How does a binder grip a surface where acidic side chains lie among tyrosines and tryptophans? Carboxylates need polar partners to replace the water they lose, while aromatic rings offer broad faces to cover. Our target, a C-type lysozyme inhibitor domain-containing protein from Rhodobacterales, presents both to a nanobody.

Target: MCRLILTLIFLTTPLGATPVDGVYDGFDCTAPVSDQRVMIQGDQLIYYESSCRLTDPQTVEGWEGATLYWANCRGEGQDWRERTLLMTRMGGDLIVIGDGWAERYAPCLNQQQGAD

Starting nanobody: QVQLQESGGGLVQAGGSLRLSCAASGGNPRLFYMAWFRQAPGKAREFAAGIGRRGDRTDYEDSVKGRFTISRDNAKNTMYLQMNSLKPEDTAVYYCAANNHPGFTGRKNENKYAYWGKGTQVTVSS

Here is the predicted structure of the unmutated complex.
Amino acid sequence: MCRLILTLIFLTTPLGATPVDGVYDGFDCTAPVSDQRVMIQGDQLIYYESSCRLTDPQTVEGWEGATLYWANCRGEGQDWRERTLLMTRMGGDLIVIGDGWAERYAPCLNQQQGAD
Amino acid sequence: QVQLQESGGGLVQAGGSLRLSCAASGGNPRLFYMAWFRQAPGKAREFAAGIGRRGDRTDYEDSVKGRFTISRDNAKNTMYLQMNSLKPEDTAVYYCAANNHPGFTGRKNENKYAYWGKGTQVTVSS
Repeated sequence: MCRLILTLIFLTTPLGATPVDGVYDGFDCTAPVSDQRVMIQGDQLIYYESSCRLTDPQTVEGWEGATLYWANCRGEGQDWRERTLLMTRMGGDLIVIGDGWAERYAPCLNQQQGAD
Repeated sequence: QVQLQESGGGLVQAGGSLRLSCAASGGNPRLFYMAWFRQAPGKAREFAAGIGRRGDRTDYEDSVKGRFTISRDNAKNTMYLQMNSLKPEDTAVYYCAANNHPGFTGRKNENKYAYWGKGTQVTVSS
């Protein structure tokens, strides 16, 4: 079956370093409103005041669950582009690293209910 | 790169008012969260007030809540601190600080801020 060879080319898309979709928070997942809430939806990294389209994924050898992206971001009338490293595993914290900063967000299991 | 400059400090009688300004310059002003810290003589520098880019999310230390109002004017790349009902305990050097990260956490932790001004002295006398 020649299609199995083409499926191996697909491995660049489902790399194990890709963040798990979900809602995360750096403060308190039980709070009804949090400006430290972060959502991952496919190639979208969504902050309170801005959102980023994640492109050009690169796995980081020796860092399981880590993927380096270009983040193409927009918020409050500004556009910017920055390198962004995302690391997480199913059920674990989301770790986000940018130029000169790092943040940790806890997964919010209760946010899976409702209109999301 | 980004430079922050405070102004508006000075000497004022207790019960009086001052308005501090923090002007940002140098490069693209993508300052998502901005804050005022203050350092009283002989004390550690402490968070006083902070504001997100929209200006509708503000944080205040309990000792200043209701007396201080933080605001910002993004067209001028400037943050303000309106200080009313000033007390001698408000005497400090006031520092402007900012971060360029949209999902910034630990907003009261001075070690998480990337940019700092040189400070402006506020002195409140009896």

All structures and binding effects here come from computation, and none has been measured. Numbering runs sequentially along each chain, without an antibody scheme. Mutations are always in the binder, and the baseline is the best design so far.

Initially, the binder's CDR1 lies against target Q78 and W80, CDR2 meets target D35, Y48, E49 and E76, and CDR3 reaches target Y47 and the strand from W101 to Y105.

## Mutant 1

What does H101F/T105D do in CDR3?

Prediction: It is expected to hurt, and no reliable pose emerges. Binder H101 hydrogen-bonds to target Y105, and binder T105 to target E103. Phenylalanine lacks the polar atoms, and aspartate would bring negative charge beside a glutamate. Either could be responsible.

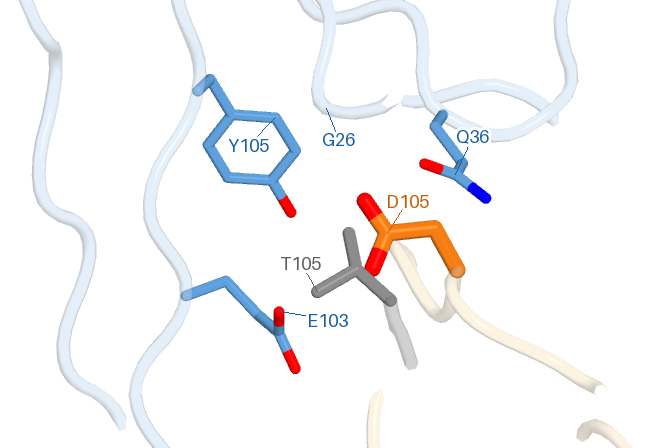
T105D near target Q36, E103 and Y105, with the old side chain gray, the new one orange and target residues blue. In every panel, a dashed line is a polar contact in that particular model; some don't hold up in repeat predictions, and the text doesn't count them.

## Mutant 2

What if CDR2 trades its arginines through R54S/R57I?

Prediction: This is expected to help greatly, and becomes the baseline. Position 54 gives up a salt bridge to target E76, but serine adds a hydrogen bond to target E49 alongside the backbone one. Binder I57 still rests against target D35. The shorter side chains may seat the loop better, though their contributions cannot be separated.

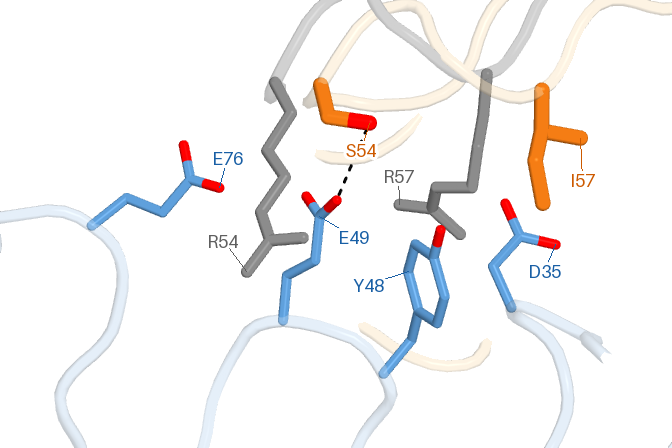
R54S/R57I with target D35, Y48, E49 and E76.

## Mutant 3

How does R30Y/I57L/G103F fare?

Prediction: Expect it to hurt badly, with no dependable pose. In the baseline, binder R30 lies against target W80, I57 touches target D35, and the backbone of G103 bonds to target Y105. A ring replacing that glycine may crowd the site, but the other mutations remain suspects.

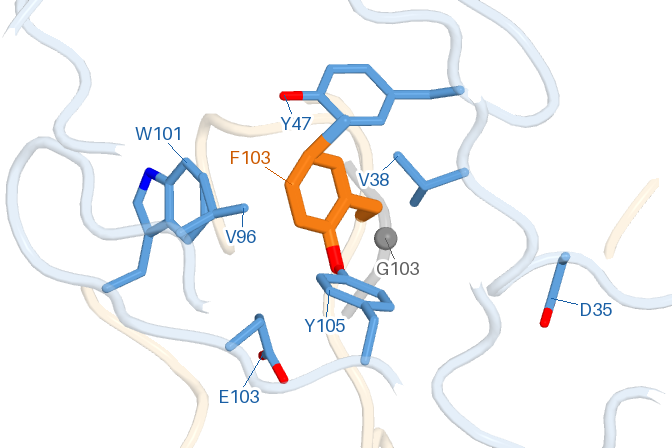
G103F among target V38, Y47, W101 and Y105.

## Mutant 4

Now consider F32L/N100R/R107S: better or worse?

Prediction: It is expected to hurt. Binder R100 forms salt bridges to target E82 and D99, where asparagine only grazed target W101. However, binder L32 loses phenylalanine's contact with target W80, S107 loses arginine's salt bridge to target D35, and the pose shifts. The new charge pairs apparently cannot compensate.

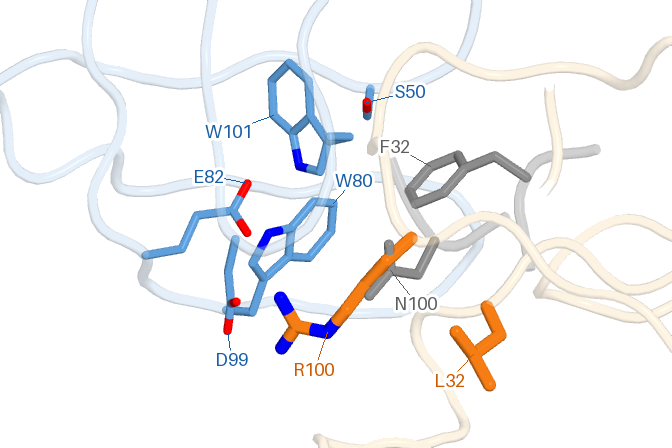
N100R and F32L with target W80, E82, D99 and W101.

## Mutant 5

What comes of G52N/H101S?

Prediction: The pair is expected to help, and is carried forward. Where glycine hardly reached target D35, binder N52 hydrogen-bonds to it and touches target E49. Binder S101 preserves histidine's contacts with target W101 and E103, including the hydrogen bond to the latter. An amide suits a carboxylate, so N52 plausibly contributes, though it is not tested alone.

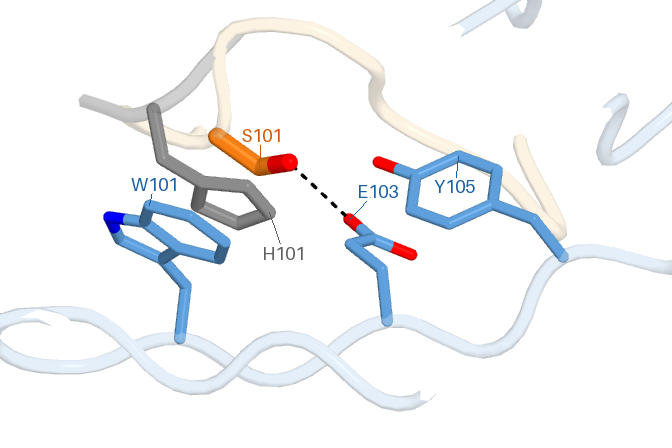
H101S beside target W101, E103 and Y105.

## Mutant 6

Where does R30S/S54K/R107S take us?

Prediction: It is expected to hurt severely, and the binder cannot be placed with confidence. The mutations remove binder R30's salt bridge to target E82, R107's to target D35, and the S54 hydroxyl that bonds to target E49. Losing these partners for acids together may be too costly.

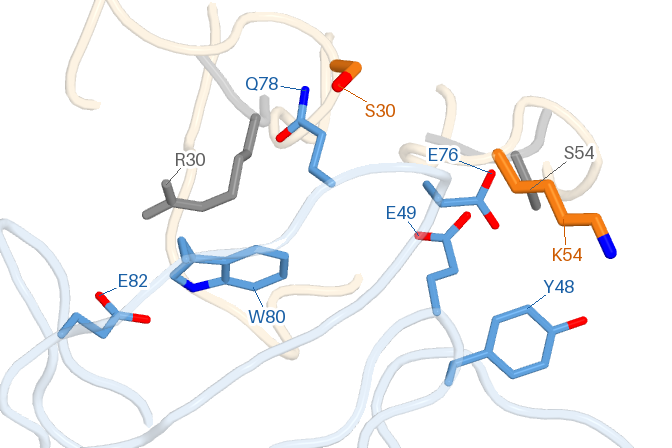
S54K and R30S, laid onto the earlier design's pose, near target E49, W80 and E82.

## Mutant 7

What about R30A/P102R/G106A?

Prediction: This one is expected to hurt. The salt bridge to target E82 passes from binder position 30 to R102, which retains proline's contacts with target Y47 and W101. Yet binder A30 and F32 both lose target W80, while position 106 remains peripheral. Weaker CDR1 packing may outweigh what arginine supplies.

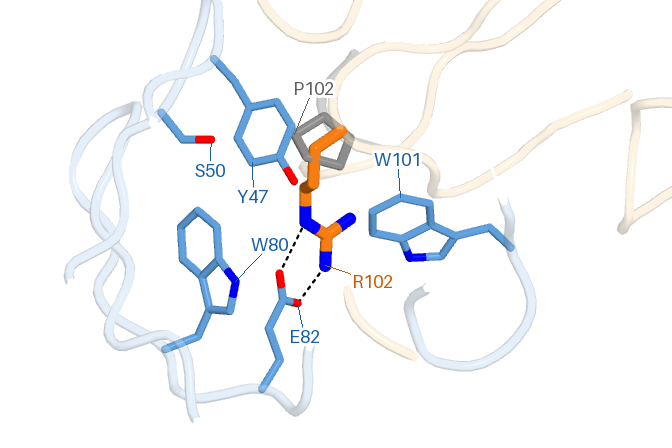
P102R among target Y47, W80, E82 and W101.

## Mutant 8

How do the hydrophobic replacements N52V/G103L behave?

Prediction: They are expected to hurt a great deal. Binder L103 keeps the backbone bond to target Y105 and adds contacts with target Q36, R37, V38 and Y47. But V52 cannot hydrogen-bond to target D35, and binder D56 lets go of target Y48. Lost polar bonds, or crowding at 103 as suspected with phenylalanine, could explain the result.

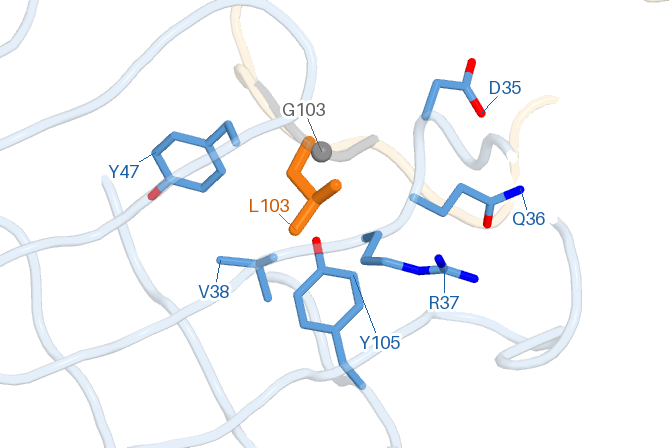
G103L with target Q36, R37, V38, Y47 and Y105.

## Mutant 9

What happens with I57T/P102Y?

Prediction: The combination is expected to hurt markedly. Tyrosine extends beyond proline's reach to hydrogen-bond with target W80 and E82. Meanwhile, binder T57 loses isoleucine's contact with target Y48, and binder F32 leaves target E49, S50 and W80. As with arginine, a large residue at 102 may displace CDR1.

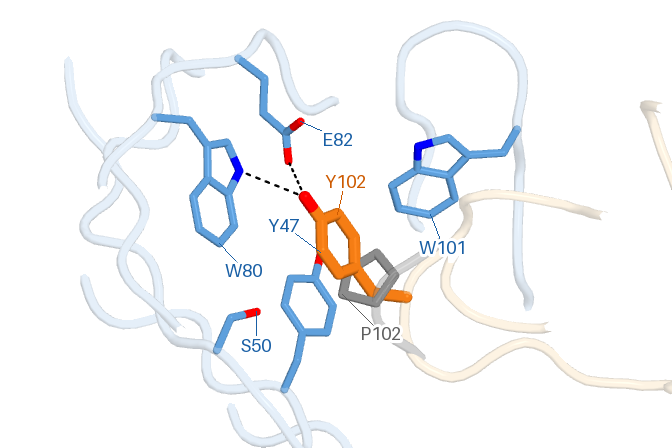
P102Y among target Y47, W80, E82 and W101.

## Mutant 10

Does S54R/D56N change the picture?

Prediction: Little difference is expected, and the baseline stays. Binder N56 keeps a hydrogen bond to target Y48 while removing a negative charge near target E49. Binder R54 exchanges serine's side-chain bond to target E49 for one to Y48, retaining the backbone bond. Arginine is thus tolerated at 54 in this setting.

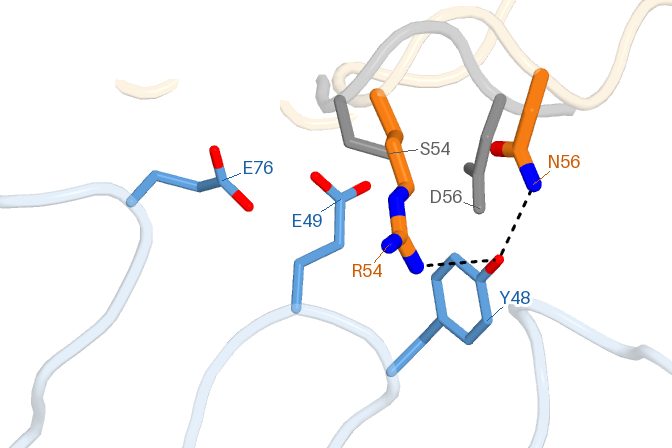
S54R/D56N with target Y48, E49 and E76.

## Mutant 11

What should we make of P102L/F104N?

Prediction: It is expected to hurt substantially. Binder L102 adds target W80 to proline's contacts, and position 104 stays at the fringe. Elsewhere, binder N52 loses its hydrogen bond to target D35. Every replacement of P102 has accompanied a decline, suggesting that its compact, rigid ring helps shape CDR3.

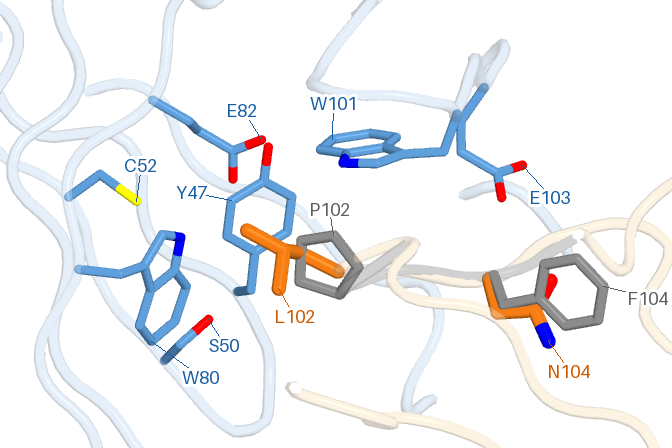
P102L/F104N near target Y47, W80, W101 and E103.

## Mutant 12

How much does N100E/F104L/A114G matter?

Prediction: It is expected neither to help nor to hurt, so it is set aside. Binder positions 100 and 104 only brush the target before and after, and 114 makes no lasting contact. That probably explains the indifference, even with a new glutamate near target D99.

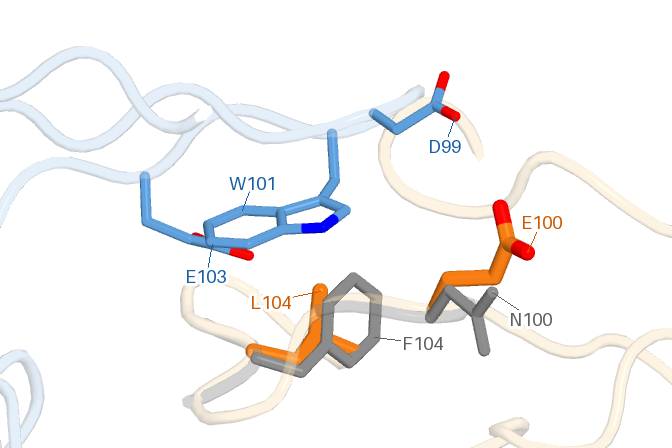
F104L and N100E near target D99, W101 and E103.

## Mutant 13

And F32P/F104L/K108R?

Prediction: This mutant is expected to help, and takes over as the baseline. Binder P32 trades phenylalanine's contacts with target E49, S50 and W80 for target E76. Binder R30 gains a salt bridge to that glutamate and leans against target Q78. With L104 peripheral and R108 out of steady contact, a reshaped CDR1 is the likeliest explanation, though unproven.

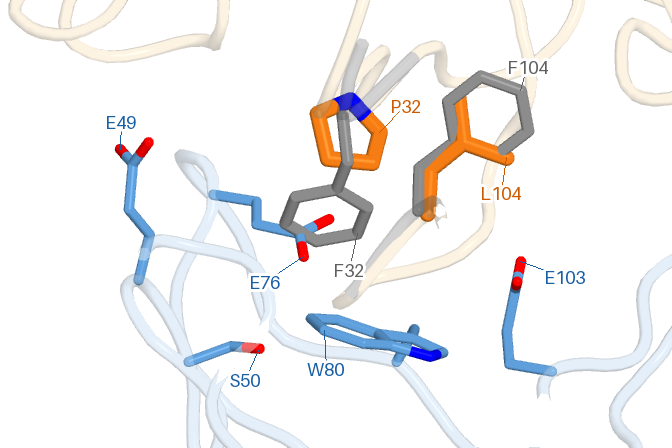
F32P and F104L with target E49, E76, W80 and E103.

## Mutant 14

What is the effect of N99Y/K112N?

Prediction: We expect it to hurt considerably. Binder Y99 newly reaches target W101 and bonds to the backbone of target A102. Binder N112, however, loses lysine's bond to that same backbone and its salt bridge to target E103. Lysine's reach and charge may be hard to replace, or tyrosine may fit poorly.

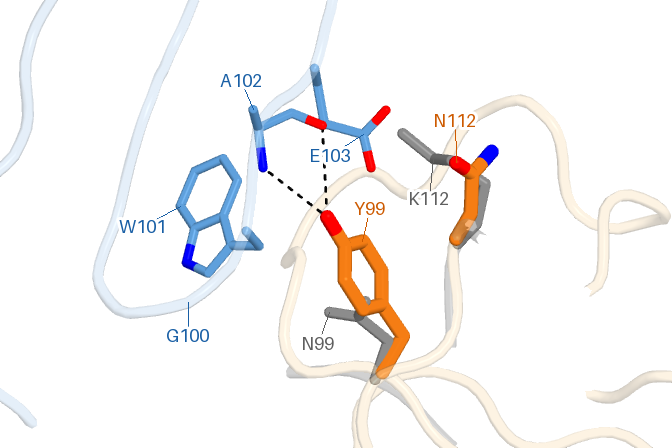
N99Y/K112N beside target W101, A102 and E103.

## Mutant 15

Does N100E/G106N/N109E move the balance?

Prediction: Binding is expected to stay about the same, leaving the baseline in place. Binder positions 100 and 106 still only skim target W101 and Q36, respectively, and 109 has no stable partner. The salt bridge to target E76 passes from binder R30 to R53, perhaps an even exchange.

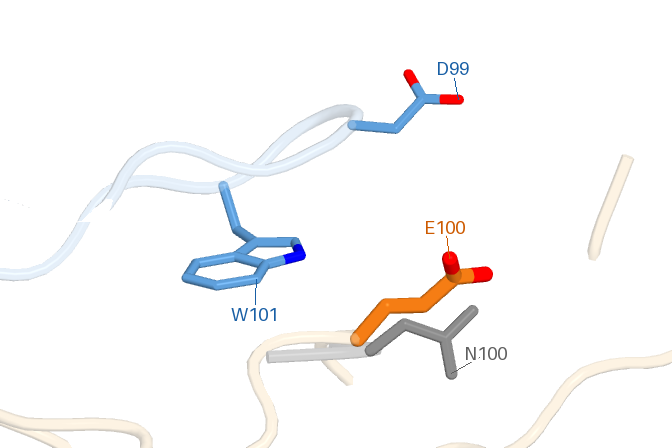
N100E near target D99 and W101.

## What this target wants

The best design is mutant 13, which carries R54S/R57I, G52N/H101S and F32P/F104L/K108R. It is predicted to bind far better than the start, with a confidently modelled interface.

Final nanobody: QVQLQESGGGLVQAGGSLRLSCAASGGNPRLPYMAWFRQAPGKAREFAAGINRSGDITDYEDSVKGRFTISRDNAKNTMYLQMNSLKPEDTAVYYCAANNSPGLTGRRNENKYAYWGKGTQVTVSS

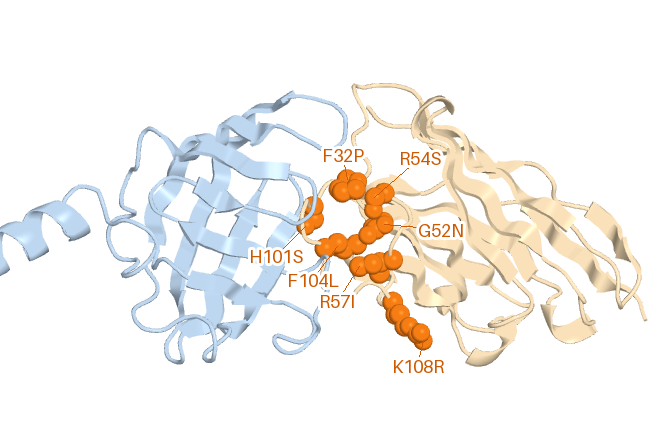
The final complex, with the target pale blue, the binder pale orange and side chains that differ from the start as orange spheres.

The predictions favor giving the target's acids well-placed partners. Binder N52 and R107 supply an amide and a positive charge to target D35. Binder S101, T105 and K112 offer hydroxyls and a positive charge to target E103. Binder R30 pairs with target E76 while lying against W80.

They also favor compact residues that may set loop shape: binder P32 against target E76, P102 against target Y47 and W101, and G103 with its backbone bonded to target Y105. In CDR2, the backbone at 53 and 54 holds target E49, a polar residue at 56 bonds to target Y48, and isoleucine serves at 57. Peripheral positions such as 100 and 106 appear more forgiving.

The predictions argue against enlarging binder 102 or 103, or removing the charges at 30, 107 and 112, although each of these changes comes with other mutations. Above all, avoid judging a mutation by its new contacts alone, since several mutants gain them and still fare worse.